How can a helical binder grip a surface of strands and loops where oily side chains, backbone polar groups and charges lie side by side? That is the problem posed by this site on a DUF1652 domain-containing protein from Pseudomonas aeruginosa. Every structure here, and every gain, loss or tie, is computed rather than measured.

Target sequence: MRLTFEQARQLIEPSFSPFTCSCTRDRDGAMSSLLGNALTGTIEAFSTGIGTEQWRTPEAVTQLIRDLRLDIAP

Starting 92-residue minibinder: SRRRRAEQRFENAVEIAEDIQENLEDFGVGYDMEKKEFEKKLKEIERKIEKKYPSPEDRRTIRKLFRFIRKEYKKRKRAAGGEEEEDDDDDD

Here is the predicted structure of the unmutated complex.
Amino acid sequence: MRLTFEQARQLIEPSFSPFTCSCTRDRDGAMSSLLGNALTGTIEAFSTGIGTEQWRTPEAVTQLIRDLRLDIAP
Amino acid sequence: SRRRRAEQRFENAVEIAEDIQENLEDFGVGYDMEKKEFEKKLKEIERKIEKKYPSPEDRRTIRKLFRFIRKEYKKRKRAAGGEEEEDDDDDD
């Protein structure tokens, strides 16, 4: 089952609480994600070049969320 | 309020990040690119973005965003079977 970008965003952005998360899509279909501290607004992580295959299915999104969490957690 | 200020700061960073991403595409930047070419293009883009967002706070945000991009480049070069990298990152 394939997700639209909007469906993928709705799964991803809430998954990083308490961090603020913004997902955007470029013209080639790659995704960028920006995570910020909710109290200060400062950047905690930034990922670019997230290929469509990493968010096109719910299973891929689940794995992407795990990968992104490892990047921000020690 | 502090919360509204934090939201505005984050929204500003999102705007800058989107502009950076557009320029990465316009300049044809890819993570499989040779290191010298990658860095040359990033520096061009960074200067262009800094002209558009000249305030000290925005410049700090820009530098931080580019630091993450460079970190991702190193990560992907290593994962793609590249040899270990010995370059220093302290251009500051």
């Amino acid at each position: 089952m394939r997700l639209t970008f909007e469906q993928a965003r709705q799964l991803i952005e809430p998954s990083f609480s308490p961090f603020t998360c913004s997902c955007t899509r470029d013209r080639d279909g790659a995704m960028s994600s920006l995570l910020g501290n909710a109290l200060t607004g400062t950047i905690e992580a930034f990922s670019t070049g997230i290929g469509t295959e990493q968010w096109r299915t719910p299973e891929a999104v689940t794995q992407l969320i795990r990968d992104l969490r490892l990047d921000i957690a020690p | 309020s502090r919360r509204r200020r934090a939201e505005q700061r984050f929204e500003n960073a999102v705007e800058i990040a989107e502009d950076i991403q557009e320029n990465l595409e316009d300049f044809g930047v890819g993570y499989d690119m040779e290191k010298k070419e990658f860095e040359k293009k990033l520096k061009e883009i960074e200067r262009k973005i800094e002209k558009k967002y000249p305030s000290p706070e925005d410049r700090r945000t820009i530098r931080k965003l580019f630091r993450f991009i460079r970190k991702e480049y190193k990560k992907r070069k290593r994962a793609a079977g590249g040899e270990e990298e010995e370059d220093d990152d302290d251009d500051d």

Each round mutates the parent sequence, the best design so far. Mutated binder residues are spelled out, while three-letter names belong to the target unless marked as the binder's.

## Round 1

Q: Glutamate 25, in helix 1 beside the target's acidic Asp26 and Asp28, becomes aspartate. In helix 3, leucine 65 goes to tyrosine and phenylalanine 68 to histidine, replacing residues that rest on Phe46, and arginine 76, hydrogen-bonded to the Gly49 backbone, becomes methionine. Keep or toss?

A: Toss; predicted binding worsens greatly. The binder cannot be placed reliably, so contacts offer no explanation, though disturbed packing around Phe46 is plausible.

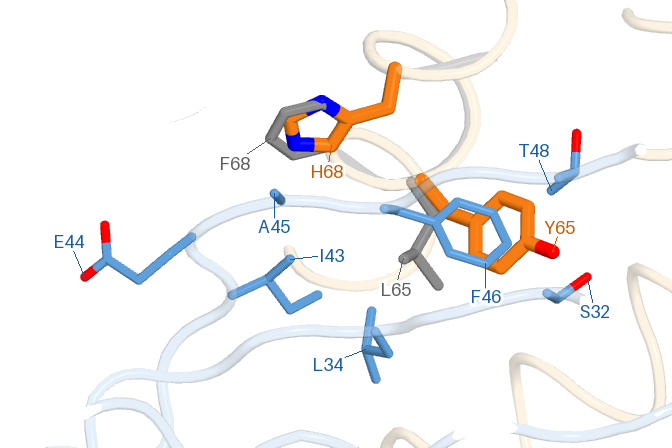
Phenylalanine 68 to histidine and leucine 65 to tyrosine are overlaid on the parent's pose near Ile43 and Phe46, with old side chains gray, new ones orange and target residues blue. These views use one predicted model apiece and draw its polar contacts as dashes; some don't hold up in repeat predictions, and the text doesn't count them.

## Round 2

Q: Consider phenylalanine 10 to leucine, glutamate 18 to aspartate, glutamate 25 to leucine and lysine 64 to tyrosine. The phenylalanine covers Thr20 to Ser22 and Leu34 to Gly36; the others touch Thr24, Asp26 and Ile43, respectively. Is binding raised, lowered or preserved?

A: Preserved, by prediction, so the parent stays. Leucine 10 reaches only Gly36 and Gly41, aspartate 18 grazes Thr24, leucine 25 lies along Asp26 to Asp28, and tyrosine 64 rests on Ile43. Gains and losses may cancel.

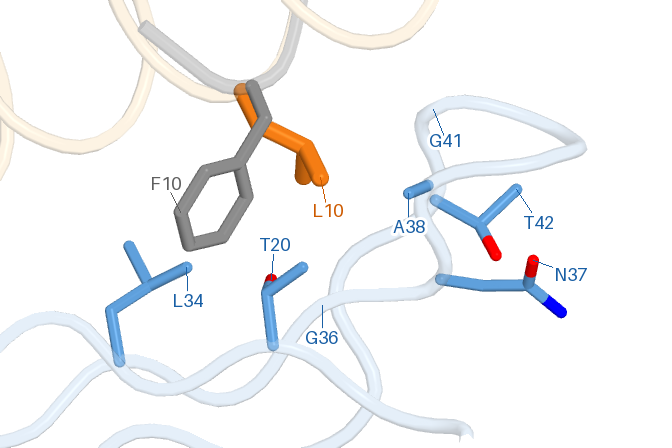
Phenylalanine 10 to leucine is shown with the target's Thr20, Leu34, Gly36 and Gly41.

## Round 3

Q: Threonine 61 only brushes Ile43. Can you help me understand how mutating it to isoleucine affects recognition?

A: Predicted recognition looks essentially the same, and threonine stays. Isoleucine also just brushes Ile43, probably burying little extra surface.

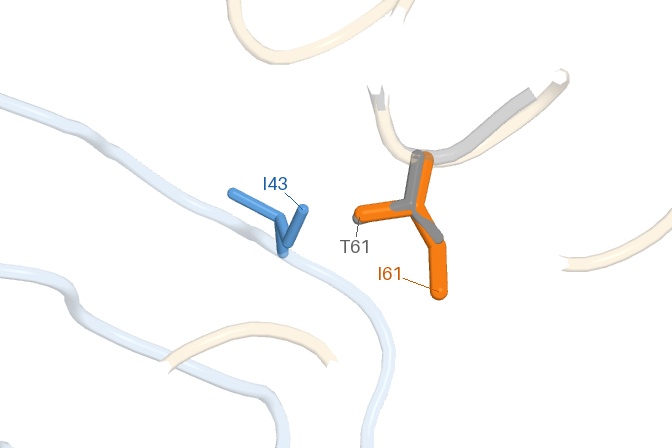
Threonine 61 to isoleucine appears beside the target's Ile43.

## Round 4

Q: Arginine 76, with its hydrogen bond to the Gly49 backbone, goes to histidine: keep or toss?

A: Either; modelled binding is about the same, and the parent stands. Histidine finds no lasting contact, suggesting that this bond contributes little.

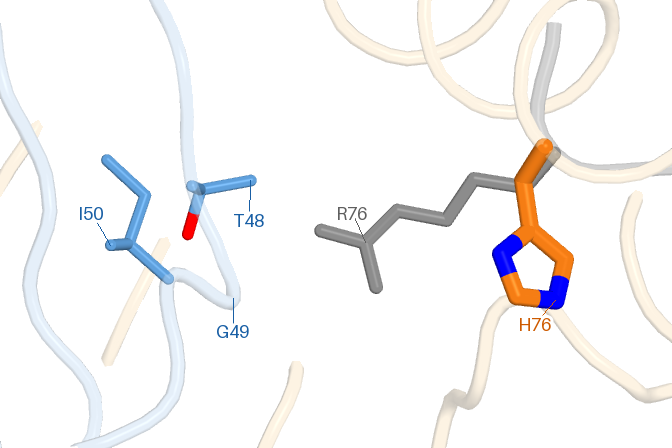
Arginine 76 to histidine is drawn near the target's Thr48, Gly49 and Ile50.

## Round 5

Q: Consider lysine 75, salt-bridged to Asp71, mutated to tyrosine. Does this raise, lower or preserve binding?

A: It preserves predicted binding, and lysine stays. Tyrosine loses the bridge and gains no steady partner. Perhaps the bridge only just repays the cost of taking its charges from water.

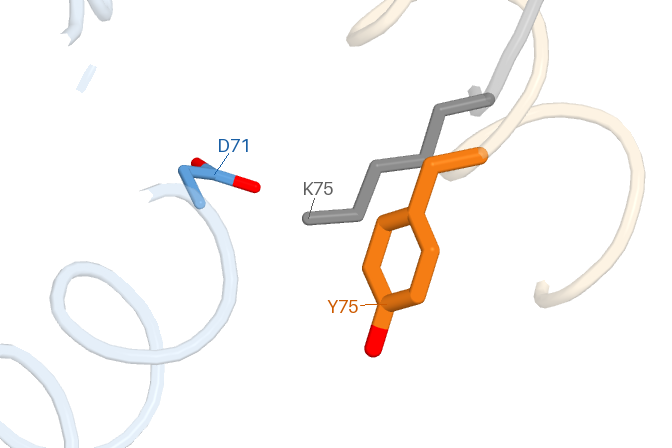
Lysine 75 to tyrosine is shown with the target's Asp71.

## Round 6

Q: I wonder how recognition responds to phenylalanine 10 to glutamine, valine 14 to asparagine, glutamine 21 to histidine and arginine 76 to phenylalanine. In the parent, the first two touch Leu34, glutamine 21 hydrogen-bonds to Asp26 and Ser32, and the arginine reaches Gly49.

A: Predicted recognition suffers badly, and the variant is dropped. The binder adopts a different pose, with positions 10 and 14 near Gly49, 21 against Ile43 and Glu44, and 76 on Ala38. Making positions 10 and 14 polar may remove a hydrophobic anchor.

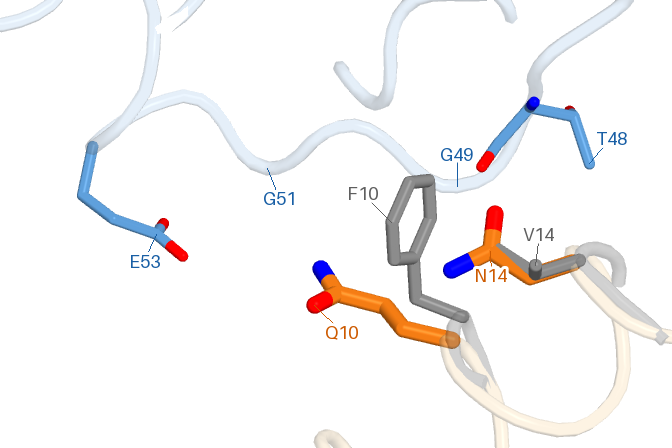
Phenylalanine 10 to glutamine and valine 14 to asparagine appear near Thr48 and Gly49, with the old binder overlaid on the new pose.

## Round 7

Q: Arginine 2, which grazes Leu39, goes to glutamate: keep or toss?

A: Either; computed binding hardly moves, and arginine stays. Glutamate also only grazes Leu39, so this position seems too peripheral for its charge to matter.

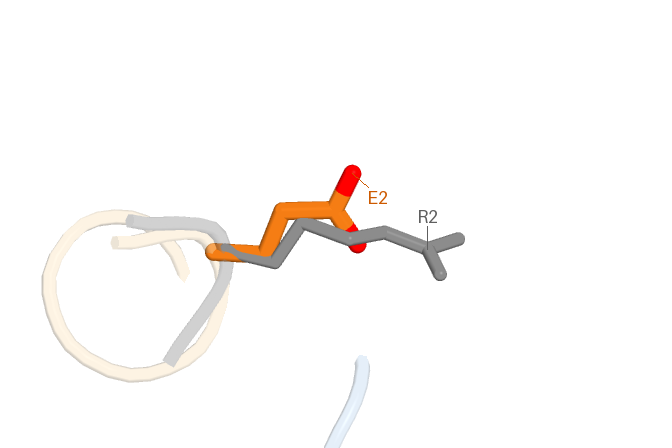
Arginine 2 to glutamate is shown with no target residue close enough to draw.

## Round 8

Q: Consider glutamate 25 to glutamine, lysine 64 to serine, phenylalanine 68 to leucine and arginine 76 to glutamate. The old residues contact Asp26, Ile43, Glu44 to Phe46, and Gly49, respectively. Does binding rise, fall or hold?

A: Predicted binding falls, so the parent stays. Glutamine 25 hydrogen-bonds to Asp26 and Asp28, and leucine 68 spans Ile43 to Phe46, but positions 64 and 76 lose their hydrogen bonds to the target backbone. Shortening residue 64 or removing the ring at 68 may outweigh the gains.

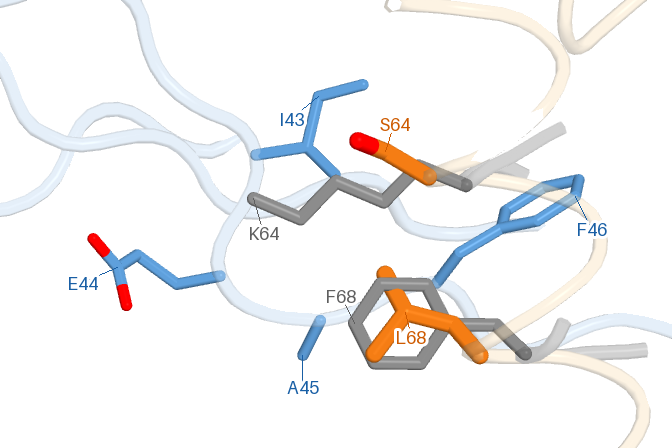
Phenylalanine 68 to leucine and lysine 64 to serine face the target's Ile43 to Phe46.

## Round 9

Q: Leucine 65 nestles against Ile43 and Phe46. What does mutating it to tyrosine do to recognition?

A: Modelled recognition suffers severely, and leucine stays. Tyrosine keeps both contacts and adds Leu34, but its rigid ring and hydroxyl probably suit this oily space poorly. That could also account for round 1.

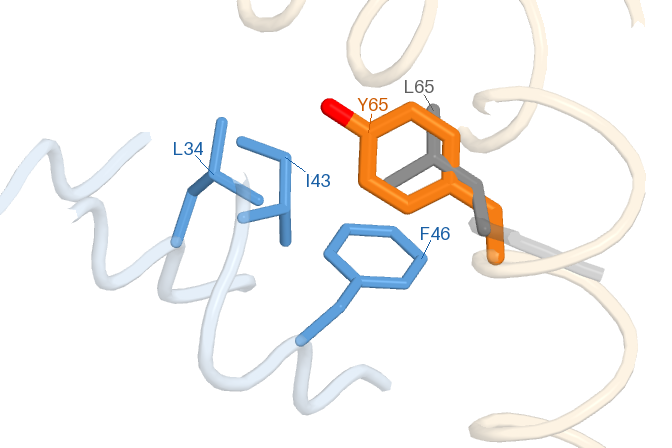
Leucine 65 to tyrosine sits among the target's Leu34, Ile43 and Phe46.

## Round 10

Q: Phenylalanine 10 goes to threonine, alanine 17 to tryptophan and glutamine 21 to tyrosine, replacing residues that touch the Leu34 patch, Phe46 and Asp26, respectively. Keep or toss?

A: Toss; expected binding is far worse, and no trustworthy pose emerges. A lost ring at 10 and crowding at 17 are possible causes, with no contacts to confirm either.

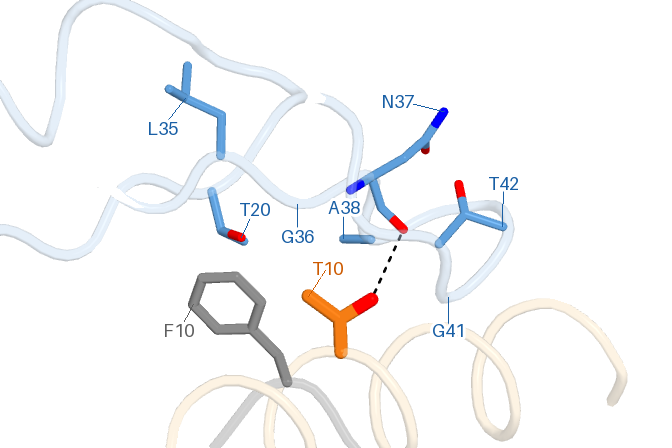
Phenylalanine 10 to threonine is drawn with the target's Thr20, Leu35 and Gly36.

## Round 11

Q: Consider glutamate 25 to leucine, aspartate 32 to serine, glutamate 72 to glutamine and lysine 75 to arginine. Position 25 sits by Asp26 and Asp28, 32 and 72 lack steady contacts, and 75 pairs with Asp71. Is binding raised, lowered or preserved?

A: Raised, by prediction, and all four mutations enter the parent sequence. Leucine 25 lies along Asp26 to Asp28, while glutamine 72 touches Ser47 and hydrogen-bonds to the Thr48 backbone. Arginine 75 keeps the salt bridge, and serine 32 remains free.

Shedding negative charge near an acidic surface may help. No mutation earns the credit alone, and leucine 25 also appears in the neutral round 2.

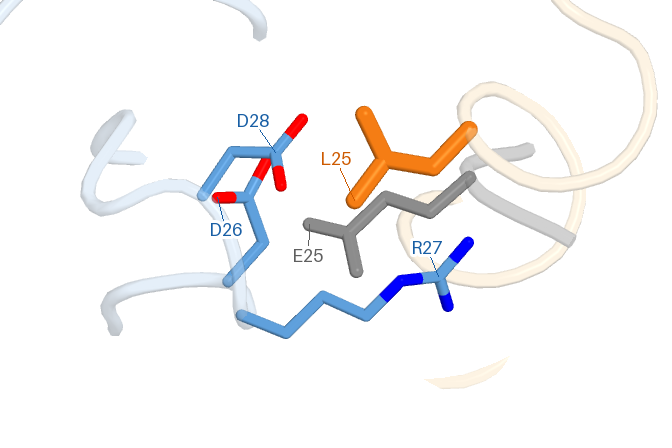
Glutamate 25 to leucine lies beside the target's Asp26, Arg27 and Asp28.

## Round 12

Q: Help me understand how alanine 6 to glutamine, glutamate 18 to histidine and lysine 71 to proline affect recognition. The alanine rests on Thr40, the glutamate skims Thr24, and the lysine skims Asp71 and Ala73.

A: Predicted recognition suffers greatly, so none is kept. Glutamine 6 hydrogen-bonds to the Leu39 backbone, while the other two make no steady contact. Proline, which lacks a backbone amide hydrogen, may disrupt helix 3.

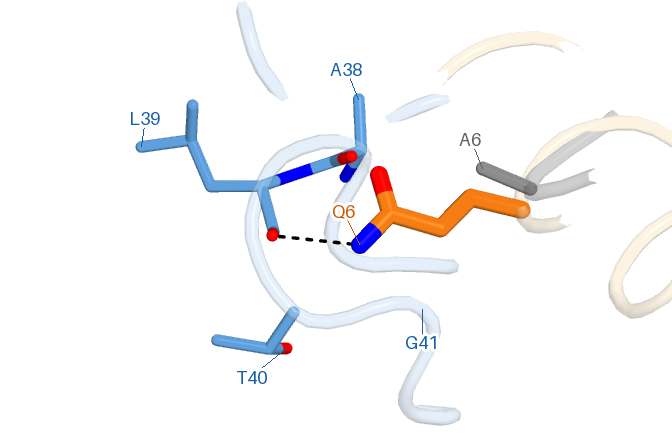
Alanine 6 to glutamine appears by the target loop from Ala38 to Gly41.

## Round 13

Q: Glutamine 21, now touching and hydrogen-bonding to Ser32, goes to valine: keep or toss?

A: Keep; predicted binding improves, and valine joins the parent sequence. It sits against Asp26, while the binder's Tyr31 trades its hydrogen bond to Thr48 for packing. A compact side chain may cost less to bury here than a flexible, polar one.

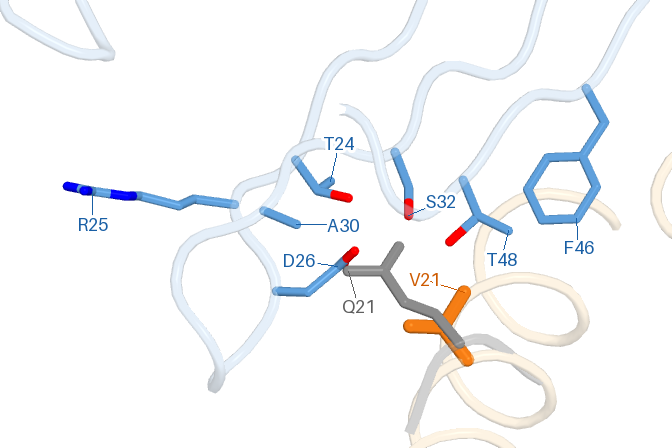
Glutamine 21 to valine is shown with the target's Asp26, Ser32 and Thr48.

## Round 14

Q: Consider threonine 61 to isoleucine in this parent, where threonine has no steady contact. Does it raise, lower or preserve binding?

A: It preserves computed binding, so threonine remains. Isoleucine now reaches Ile43, but that contact apparently adds little.

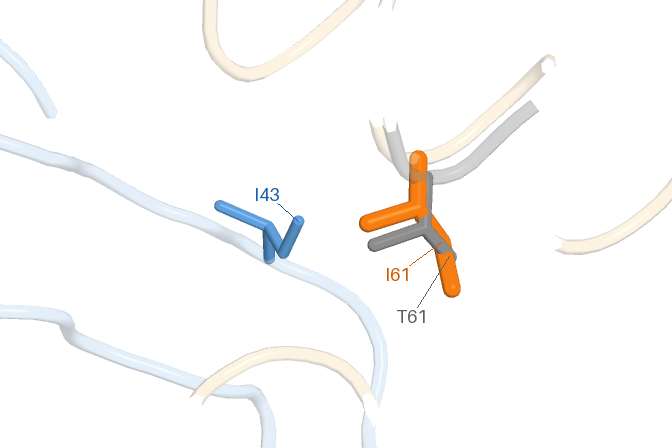
Threonine 61 to isoleucine is drawn next to the target's Ile43.

## Round 15

Q: I wonder about recognition after arginine 9 to leucine, leucine 25 to phenylalanine, aspartate 26 to lysine and glutamine 72 to asparagine. Arginine 9 hydrogen-bonds to the Thr40 backbone, leucine 25 touches Arg27 and Asp28, aspartate 26 pairs with Arg27, and glutamine 72 hydrogen-bonds to Ser47 and Thr48.

A: Predicted recognition suffers sharply, and the parent stands. Phenylalanine keeps the contacts at 25, but those hydrogen bonds and the salt bridge vanish. Asparagine may be too short and lysine may repel Arg27, though their effects cannot be separated.

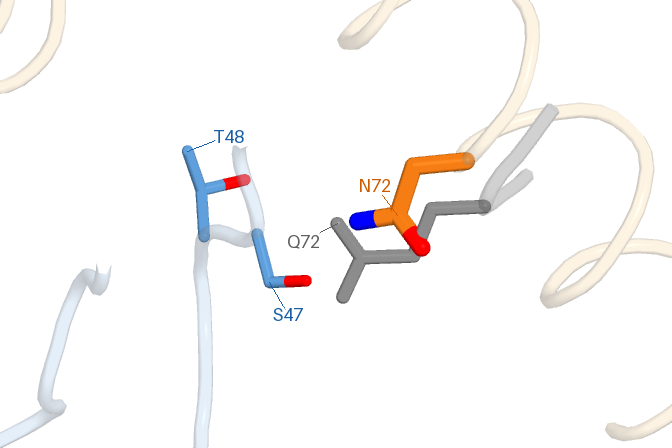
Glutamine 72 to asparagine appears with the target's Ser47 and Thr48.

## Round 16

Q: Take arginine 9 to lysine, tyrosine 31 to tryptophan, leucine 65 to methionine and arginine 76 to lysine. The arginines hydrogen-bond to Thr40 and Gly49, the loop tyrosine touches Thr48, and the leucine meets Ile43 and Phe46. Keep or toss?

A: Either; modelled binding is essentially unaffected, and the parent stays. Both hydrogen bonds disappear, tryptophan still touches Thr48, and methionine adds Leu34. Being flexible and nonpolar, methionine probably fits position 65 more easily than tyrosine.

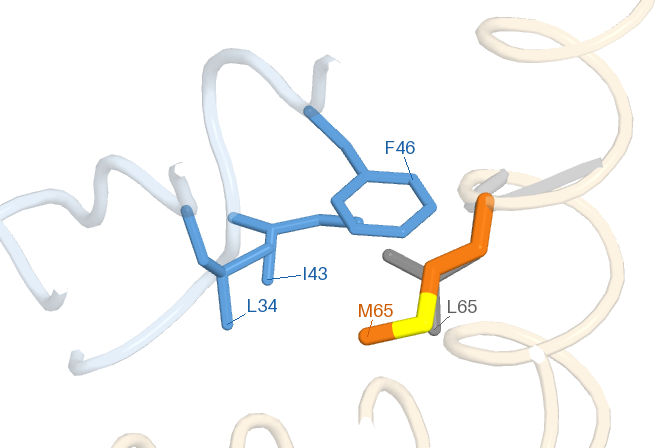
Leucine 65 to methionine sits among the target's Leu34, Ile43 and Phe46.

## Round 17

Q: Consider valine 21 to glutamine, glutamate 46 to glutamine, proline 54 to serine and glutamine 72 to glutamate. Position 21 touches Asp26, 72 hydrogen-bonds to Ser47 and Thr48, and the others lack steady contacts. Does binding rise, fall or hold?

A: Predicted binding falls, and the variant is discarded. Glutamine 21 regains its Ser32 bond, while glutamate 72 loses its bonds and sits near the like-charged Asp71. Both reversions probably contribute, in line with rounds 11 and 13.

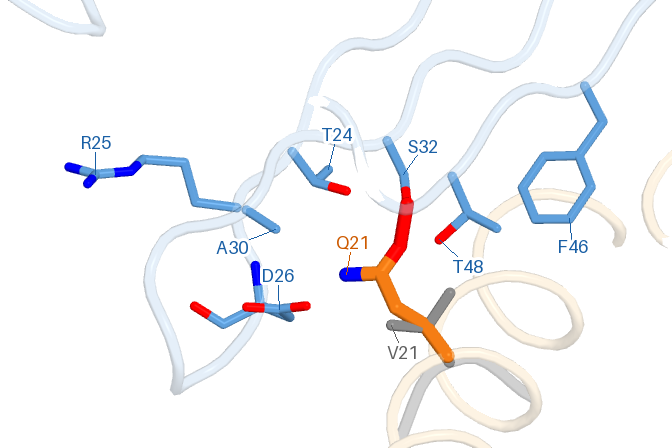
Valine 21 to glutamine is shown near the target's Asp26, Ser32 and Thr48.

## Round 18

Q: How is recognition affected by valine 14 to leucine, arginine 59 to leucine and arginine 76 to glutamate? The valine touches Leu34, arginine 59 has no steady partner, and arginine 76 hydrogen-bonds to Gly49.

A: Predicted recognition improves, and all three are kept. Leucine 14 covers Ser22 as well as Leu34, while positions 59 and 76 make no lasting contact. Fuller packing at 14 is a plausible cause, although it is not tested alone.

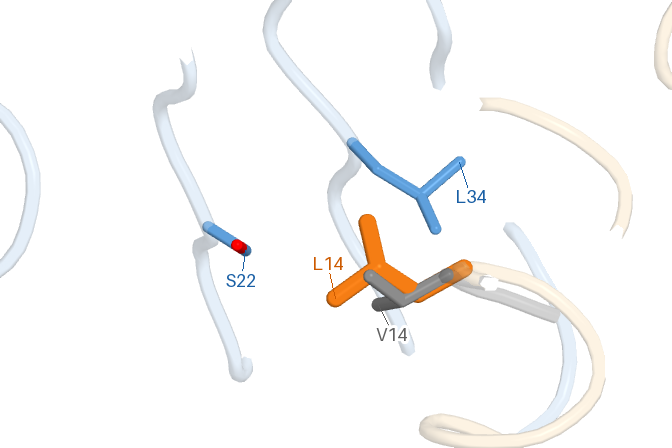
Valine 14 to leucine appears with the target's Ser22 and Leu34.

## What the predictions favor

The round 18 design is the best overall, with far better predicted binding than the start. It carries binder residues Leu14, Val21, Leu25, Ser32, Leu59, Gln72, Arg75 and Glu76.

Final sequence: SRRRRAEQRFENALEIAEDIVENLLDFGVGYSMEKKEFEKKLKEIERKIEKKYPSPEDLRTIRKLFRFIRKQYKREKRAAGGEEEEDDDDDD

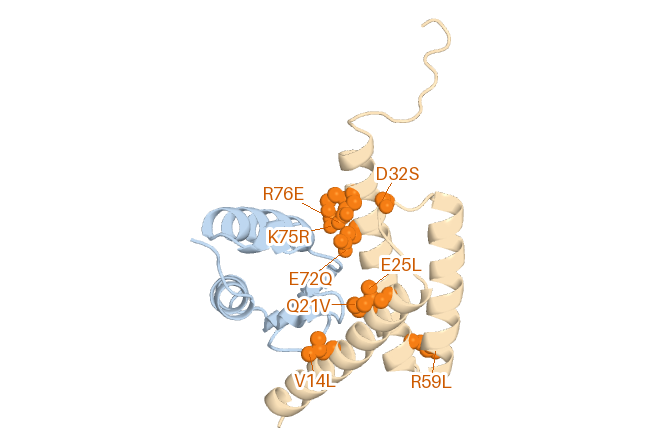
The final complex shows the target in pale blue and the binder in pale orange, with side chains that differ from the start as orange spheres.

The predictions favor a nonpolar center over the target's Leu34, Ile43 and Phe46. On the binder, that means aromatic rings at 10 and 68, leucine at 14, small residues at 13 and 17, and aliphatic ones at 65 and 69. Support for most of these comes from contacts or grouped mutations; the clearest single preferences are leucine over tyrosine at 65 and, nearby, valine over glutamine at 21.

Around that center, the favored design has an uncharged residue at 25 beside the target's aspartates, acids at 22 and 26 facing Arg27, and glutamine at 72 reaching the Thr48 backbone. Binder positions 2, 61, 75 and 76 appear tolerant. The predictions argue against polar replacements in the center, acid at 72, proline within helix 3, and assuming that an extra contact means a better fit.